Side-chain edits in a minibinder for MutT

The target is the 8-oxo-dGTP pyrophosphatase MutT, a NUDIX family enzyme from Actinomycetes.

Target sequence: MQRHVKRREAARVLVVAGSRVLLQQDTDPGVPGSRWWITPGGGIDPGESPGEAAVRELWEETGLVVRLSDLRGPVAVRHVRHGYSDRILFQRETFFRVDVDHFEPDPVGLTASELERMRGHRWFPVDALPQVLWPASLGELLRWSGGPALDLGLMDESTVP

Starting binder sequence: MTRNELLDRLARMSPEEREAFLREMERLGAPEGIVEVLRQAAPVGSDNTPEGRERAREEARRLSQEYERARRRR

The predicted pose of the binder on its target:
Amino acid sequence: MQRHVKRREAARVLVVAGSRVLLQQDTDPGVPGSRWWITPGGGIDPGESPGEAAVRELWEETGLVVRLSDLRGPVAVRHVRHGYSDRILFQRETFFRVDVDHFEPDPVGLTASELERMRGHRWFPVDALPQVLWPASLGELLRWSGGPALDLGLMDESTVP
Amino acid sequence: MTRNELLDRLARMSPEEREAFLREMERLGAPEGIVEVLRQAAPVGSDNTPEGRERAREEARRLSQEYERARRRR
Repeated sequence: MQRHVKRREAARVLVVAGSRVLLQQDTDPGVPGSRWWITPGGGIDPGESPGEAAVRELWEETGLVVRLSDLRGPVAVRHVRHGYSDRILFQRETFFRVDVDHFEPDPVGLTASELERMRGHRWFPVDALPQVLWPASLGELLRWSGGPALDLGLMDESTVP
Repeated sequence: MTRNELLDRLARMSPEEREAFLREMERLGAPEGIVEVLRQAAPVGSDNTPEGRERAREEARRLSQEYERARRRR
């Protein structure tokens, strides 16, 4: 059975508190044991800029309230293929950064599945990032100090290639 | 700031200070829904007690979820 192919634009955010970055854990239900850490973010809705989507996704996924003026960047752009058990997602991603004080995430509308994980978010030291990490190049992005966005090119991060 | 920290900050402001703060958040690009949630849920006057602030946090969470459901239906 061929997987459905979806294409979208997305915005992601490096949420940094001092020397730590906030990641959220995701899984593919069709691949038992799958798990990875990913930056907050998601699809850009019709009529949104990438920055507006970043601000909205932070509120939805973490409870962090920021304004467009709080976003630094763009930090990076990439095209990524995510092959999942049930679909293939091609995504053009724009990454932003916010520097904040430490906080405990409070996402809106957690499903029963999300509650089962108990800790959907974790702060990681920027010098000790997890092994299974989307984007794999997060360490490079965290070293961005202003200037032009990094062009990461084409990447593949899949649970089912 | 988190939603709850913003509620606590708004609770310490006069009505005029609150509206100025919320308008500036809108001008600087805060999410449309969150500014309205904060306006509706922030404790006023004598409700600024520990119990009143906790009720405000629960109300703001409820309103945020309702806003997200309505946005998704559009």

All structures and binding outcomes described here are computed by a model; none is measured.

Step 1. The starting binder, as the parent sequence, receives arginine in place of Met1 and glutamate in place of Arg71. Predicted binding is far weaker, and the model cannot place the variant reliably. In the parent sequence, Met1 makes a backbone hydrogen bond with target Val65, while Arg71 in helix 4 forms salt bridges with target Asp45 and Glu60. Glutamate would probably repel these acids, although the effects of the two edits cannot be separated.

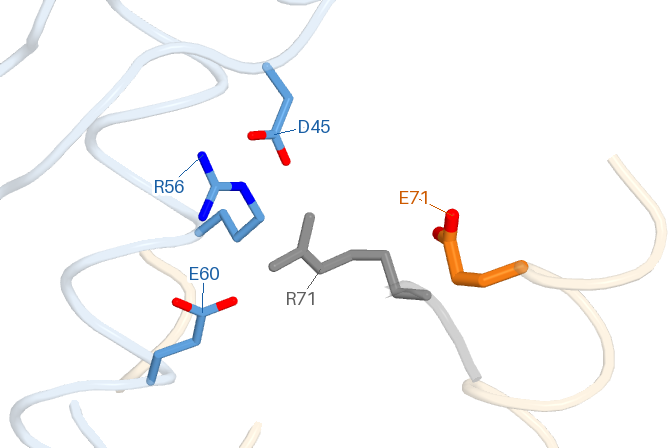
Glutamate (orange) in place of Arg71 (gray), overlaid on the parent pose, with target Asp45, Arg56 and Glu60 (blue). Each close-up shows one of several predicted models, with close polar atoms joined by dashes; some don't hold up in repeat predictions, and the text doesn't count them.

Step 2. Leucine in place of loop residue Gly29, with phenylalanine in place of Ile34 in helix 3, is expected to hurt. Gly29 only grazes the target, whereas Ile34 rests against target Trp59 and Val65. Both edits add bulk where room may be limited, but the variant has no dependable bound structure to confirm this.

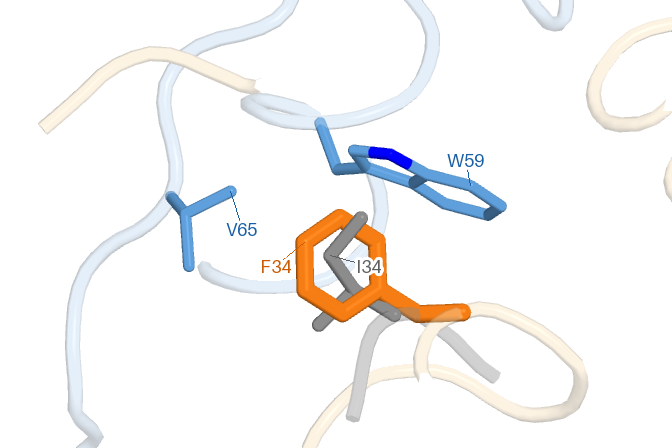
Phenylalanine in place of Ile34, with target Trp59 and Val65.

Step 3. Glutamate in place of Met25, in helix 2, leaves predicted binding about the same. The methionine makes only glancing contact with target Val65 and Arg67; the glutamate lies against Arg67 and forms a salt bridge with it. The attraction may merely repay the cost of stripping water from the charges. The parent sequence keeps Met25.

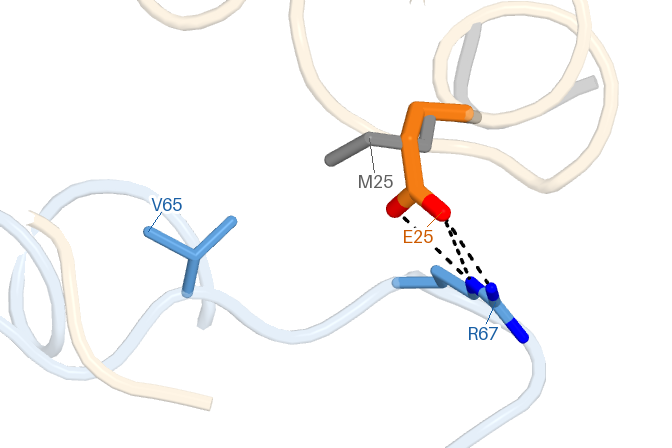
Glutamate in place of Met25, with target Val65 and Arg67.

Step 4. With asparagine in place of Thr2, in the binder's opening loop, the predicted effect is negative. Threonine sits against target Phe103, and the variant's position on the target is uncertain. Asparagine is more polar and lacks threonine's methyl group, so it may be a poorer partner for an aromatic ring.

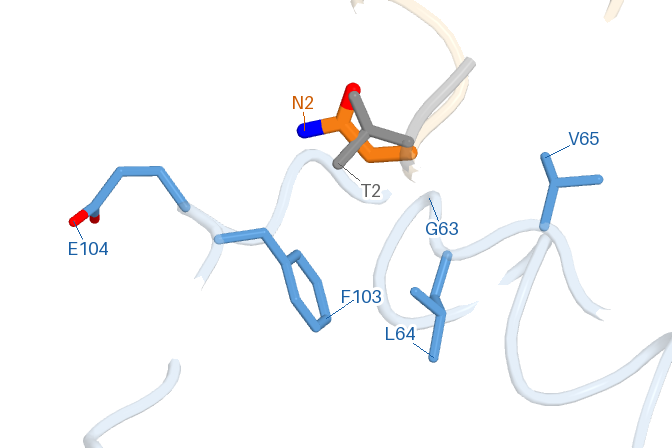
Asparagine in place of Thr2, with target Leu64, Val65 and Phe103.

Step 5. Alanine in place of Ser64, in helix 4, is predicted to be neutral. Either side chain nestles against target Trp59 and Val108, which suggests that the serine hydroxyl is dispensable so long as the residue stays small. The edit is not carried forward.

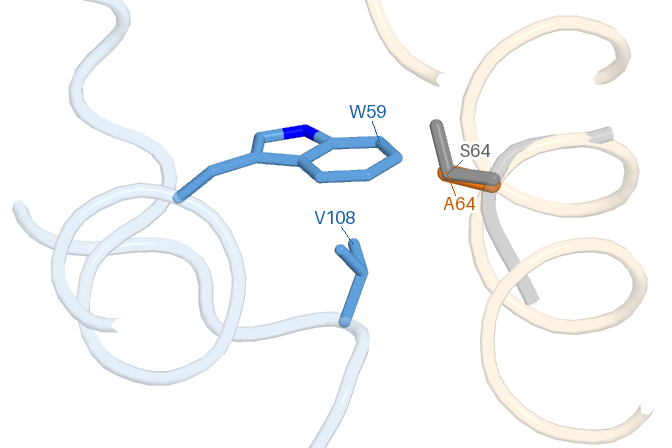
Alanine in place of Ser64, with target Trp59 and Val108.

Step 6. Aspartate in place of Arg61 and histidine in place of Ser64, both in helix 4, give a poorer predicted binder. Arg61 pairs with target Asp106 and donates a hydrogen bond to the backbone of target Pro107. Aspartate could do neither, and histidine may crowd target Trp59 and Val108. No reliable complex emerges, and either edit could be responsible.

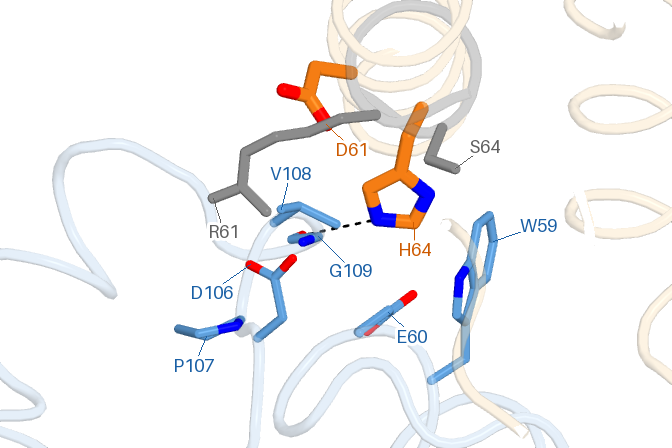
Aspartate in place of Arg61 and histidine in place of Ser64, with target Trp59, Asp106, Pro107 and Val108.

Step 7. Tyrosine in place of Thr2 makes the design far less likely to bind, by the model. No trustworthy arrangement shows what becomes of the contact with target Phe103. Since asparagine also fares poorly, this loop position may prefer threonine's compact, branched shape, even beside an aromatic partner.

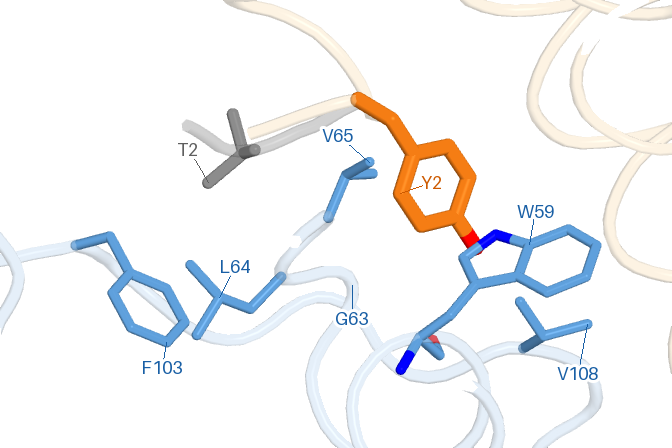
Tyrosine in place of Thr2, overlaid on the parent pose, with target Gly63, Val65 and Phe103.

Step 8. Alanine in place of Ser64 is combined with glutamine in place of Arg71, and predicted binding is weaker. The variant's contacts are uncertain, but the alanine alone is neutral in step 5, so suspicion falls on position 71. Glutamine is polar but uncharged, and cannot reproduce the salt bridges to target Asp45 and Glu60.

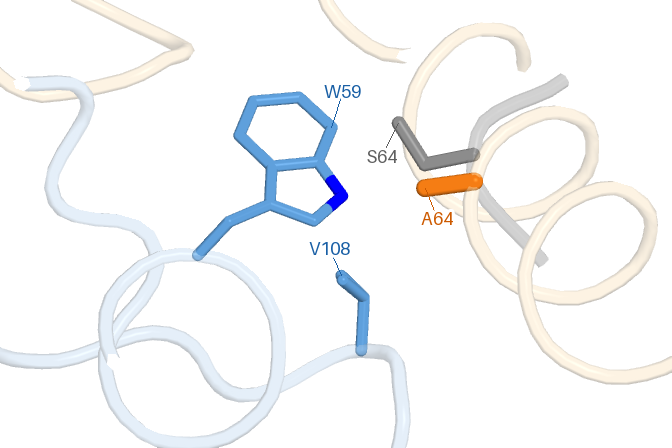
Alanine in place of Ser64, shown beside target Trp59 and Val108.

Step 9. Valine in place of Ile34, together with tyrosine in place of Arg71, has a negative predicted effect. The model settles on no convincing complex. Valine offers less hydrocarbon to target Trp59 and Val65, while tyrosine removes the positive charge facing target Asp45 and Glu60. Lost charge would fit every replacement of Arg71 so far, though valine may contribute. The parent sequence is still the starting binder.

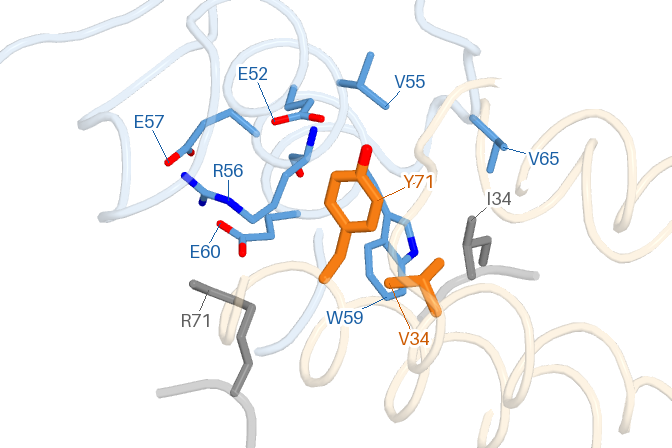
Valine in place of Ile34 and tyrosine in place of Arg71, overlaid on the parent pose, with target Arg56, Trp59, Glu60 and Val65.

Step 10. Valine in place of Pro31, in the loop before helix 3, is expected to help. Proline contacts Val55 and Trp59 on a target helix; valine contacts Val55 and Arg56 on the same helix. Nearby, binder Leu28 gains contact with target Ser69. A hydrophobic side chain without proline's backbone constraint may let the loop settle more snugly. This variant becomes the parent sequence.

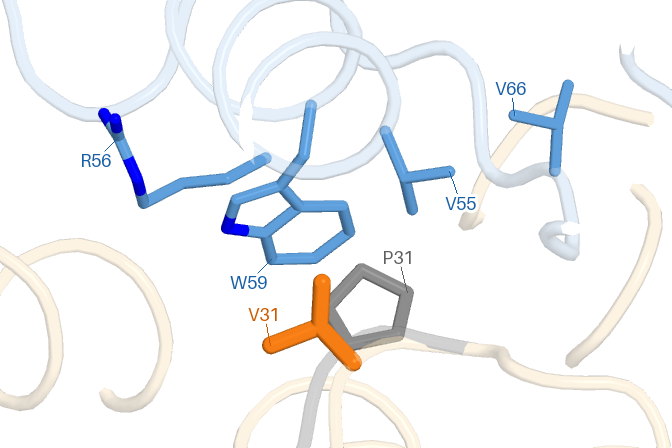
Valine in place of Pro31, with target Val55, Arg56 and Trp59.

Step 11. Helix 4 receives arginine in place of Gln65 and arginine in place of Glu68, and predicted binding is much stronger. Gln65 scarcely reaches target Val108 in the parent sequence, but Arg65 lies along target Val108 and Gly109 and hydrogen-bonds to the Val108 backbone. Glu68 sits near the like charge of target Glu60; Arg68 removes that pairing and bonds to the Gly109 backbone. Binder Arg3 also gains hydrogen bonds to the backbone of target Trp59 and Asp106, although binder Leu28 loses its hold on target Leu68 and Ser69. Long hydrogen-bond donors and relief of repulsion plausibly both contribute. The edits are carried forward together.

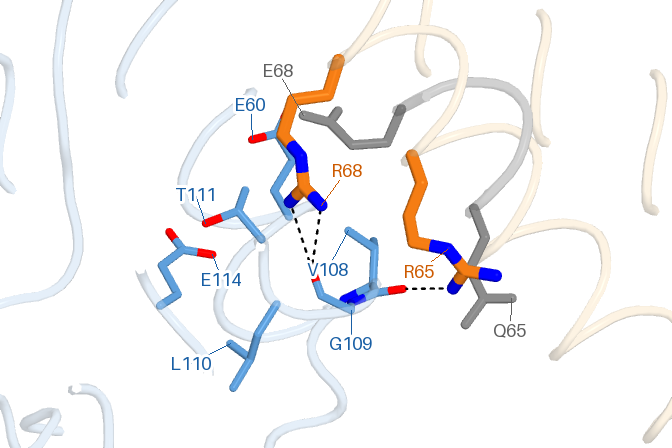
Arginine in place of both Gln65 and Glu68, with target Glu60, Val108 and Gly109.

Step 12. Lysine in place of Arg3, in helix 1, and leucine in place of Arg61 yield a far poorer predicted binder. Lys3 retains the salt bridge to target Asp106 and the main-chain bond with target Gly63, but loses arginine's hydrogen bonds to the backbone of target Trp59 and Asp106. Leu61 still touches target Val108 but cannot pair with Asp106. Either loss may matter: lysine's single amino group cannot span acceptors as a guanidinium group can, and leucine has no charge. Neither edit is kept.

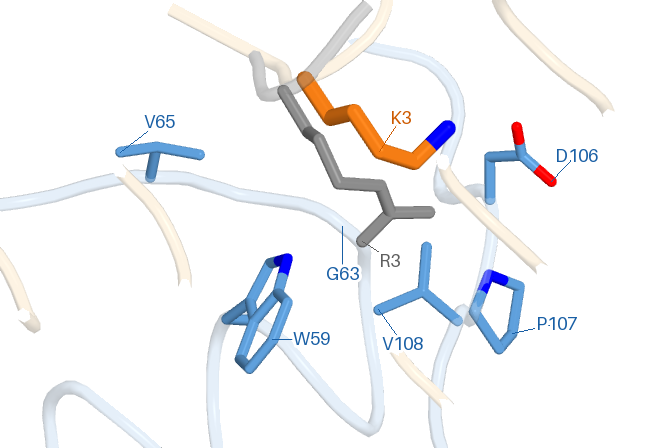
Lysine in place of Arg3, with target Trp59, Gly63, Asp106 and Val108.

Step 13. When lysine in place of Arg3 is paired with glutamate in place of Arg65, the predicted effect is strongly negative. Lys3 again lacks arginine's side-chain hydrogen bonds, and here also misses the salt bridge to target Asp106. Glu65 loses the bond to the backbone of target Val108 and only brushes target Gly109. A carboxylate cannot donate to a backbone carbonyl, so both edits probably deprive the target of donors. The parent sequence stands.

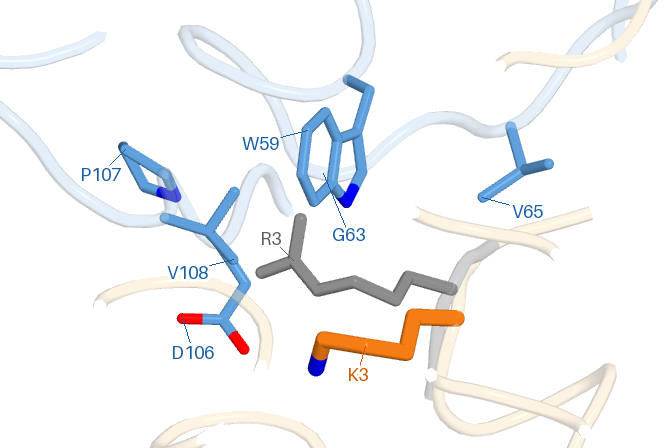
Lysine in place of Arg3, shown beside target Trp59, Gly63, Asp106 and Val108.

Step 14. With leucine in place of Val31 and alanine in place of Arg73, the design is more likely to bind, by the model. Val31 contacts target Glu52 and Val55 in the current parent sequence, and the longer leucine reaches target Arg56 as well, while binder Ile34 loses contact with Val55. Position 73, near the end of helix 4, has no consistent target contact in either form. Fuller coverage of the target helix is thus the likelier explanation, although neither edit is tested alone. Both enter the parent sequence.

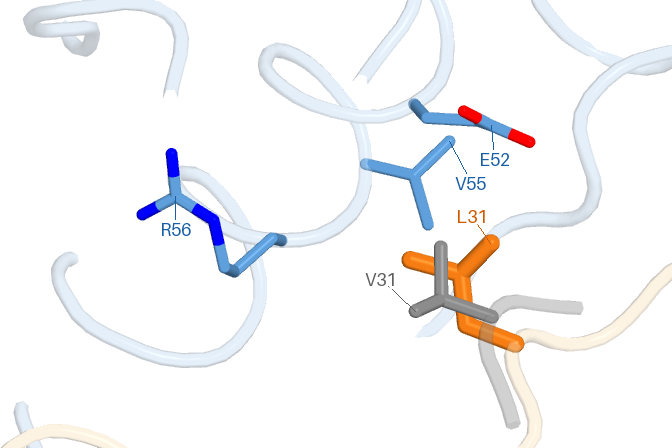
Leucine in place of Val31, with target Glu52, Val55 and Arg56.

Step 15. Alanine in place of Leu6, in helix 1, gives a better predicted binder. Leucine presses against target Val65, which alanine hardly reaches. However, binder Met25 now meets Val65, and binder Leu28 gains packing and a backbone hydrogen bond with target Ser69. The smaller residue may allow helix 2 to sit closer, trading a local contact for others nearby. Ala6 is retained.

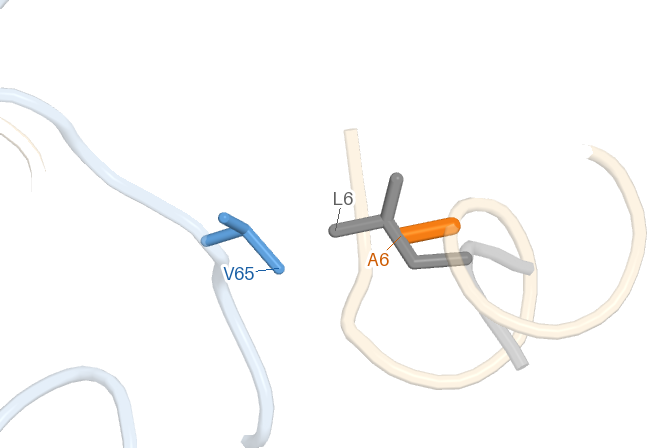
Alanine in place of Leu6, with target Val65.

Step 16. Histidine in place of Arg65 is expected to hurt greatly. Arginine's packing and backbone hydrogen bond at target Val108 give way to faint contact along that loop. Binder Arg68 gains salt bridges with target Glu60 and Glu114, but these do not compensate. As with glutamine and glutamate at position 65, the side chain seems to lack arginine's combination of reach and hydrogen-bond donors. Arg65 stays.

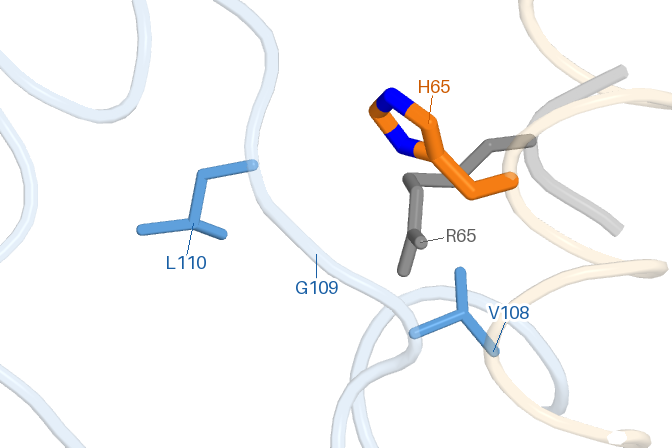
Histidine in place of Arg65, with target Val108, Gly109 and Leu110.

Step 17. Serine in place of Arg68 weakens predicted binding. Serine hydrogen-bonds to target Glu60 but gives up the bond to the backbone of target Gly109. Further hydrogen bonds disappear, from binder Arg3, Asn4 and Arg65 to target Trp59, Asp106 and Val108, respectively. Arginine therefore appears to steady the wider interface, beyond simply avoiding the original glutamate's repulsion, and it remains in the parent sequence.

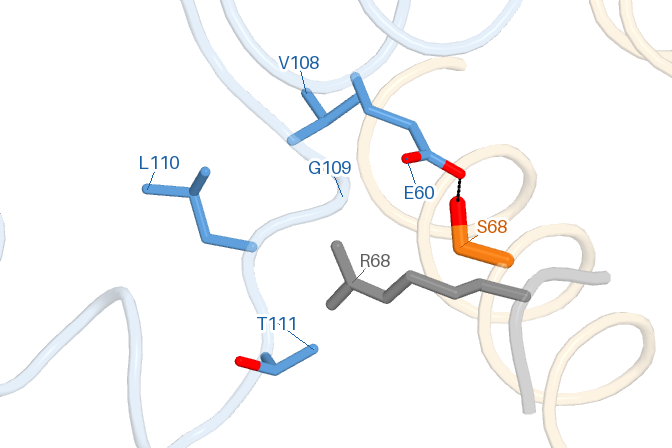
Serine in place of Arg68, with target Glu60, Val108 and Gly109.

Step 18. Lysine in place of Leu28, in helix 2, and leucine in place of Ala30, in the following loop, have a large negative predicted effect. Leu28 lies against target Arg67 and Ser69, whereas Ala30 only skims the surface. Lysine would bring a positive charge toward Arg67, and leucine might crowd the loop. Both explanations are tentative because the variant cannot be positioned with confidence. Both edits are dropped.

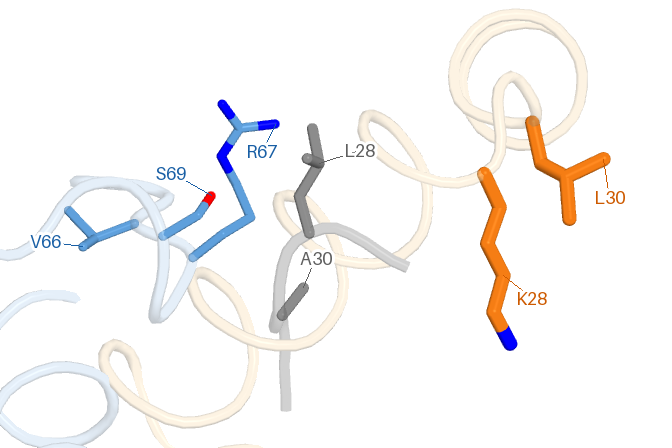
Lysine in place of Leu28 and leucine in place of Ala30, overlaid on the parent pose, with target Val66, Arg67 and Ser69.

Step 19. Tyrosine in place of Arg3, with phenylalanine in place of Leu31, makes predicted binding much weaker. Tyr3 keeps the main-chain bond with target Gly63 but loses the salt bridge to target Asp106 and arginine's other hydrogen bonds. Phe31 contacts target Arg56 and Trp59, leaving Glu52 and Val55, and binder Met25 and Leu28 also lose contacts. The result fits a need for arginine at position 3, but the ring at position 31 may share the blame. The parent sequence is unchanged.

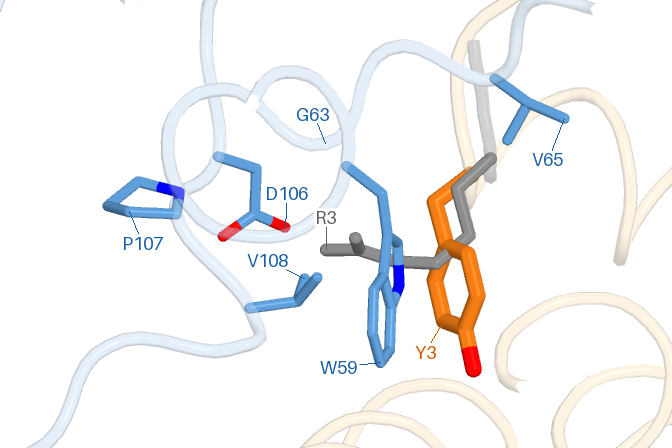
Tyrosine in place of Arg3, with target Trp59, Gly63 and Asp106.

The best design in the series is the parent sequence established in step 15, a far better predicted binder than the start. It differs from the starting binder by Ala6, Leu31, Arg65, Arg68 and Ala73, and its interface is modelled with confidence.

Final binder sequence: MTRNEALDRLARMSPEEREAFLREMERLGALEGIVEVLRQAAPVGSDNTPEGRERAREEARRLSREYRRARRAR

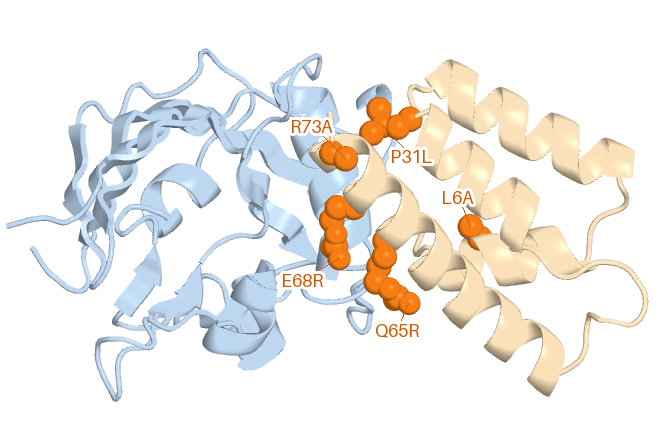
The final complex, with the target pale blue, the binder pale orange and side chains that differ from the start as orange spheres.

Against this target, the predictions favor arginines that can reach both acidic side chains and exposed backbone. Binder Arg3 and Arg61 pair with target Asp106, binder Arg65 and Arg68 bond to the backbone of target Val108 and Gly109, and binder Arg71 pairs with target Asp45 and Glu60. The evidence is most direct at positions 65 and 68, since the others are changed only alongside a second edit.

The predictions also favor moderately sized nonpolar side chains: binder Leu31 on target Glu52, Val55 and Arg56; binder Ile34, Val37 and Leu38 around target Trp59; and binder Leu28 beside target Arg67 and Ser69. Compact residues suit other binder positions, namely threonine at 2, alanine at 6, and serine or alanine at 64.

The changes to avoid, by the model, are replacing the interface arginines with shorter, neutral or acidic residues, bringing like charges together and, more tentatively, introducing aromatic rings at binder positions 2, 3, 31, 34 or 64. An added salt bridge does not by itself ensure stronger predicted binding; the favored designs combine charge pairing with close packing and hydrogen bonds to the target's backbone.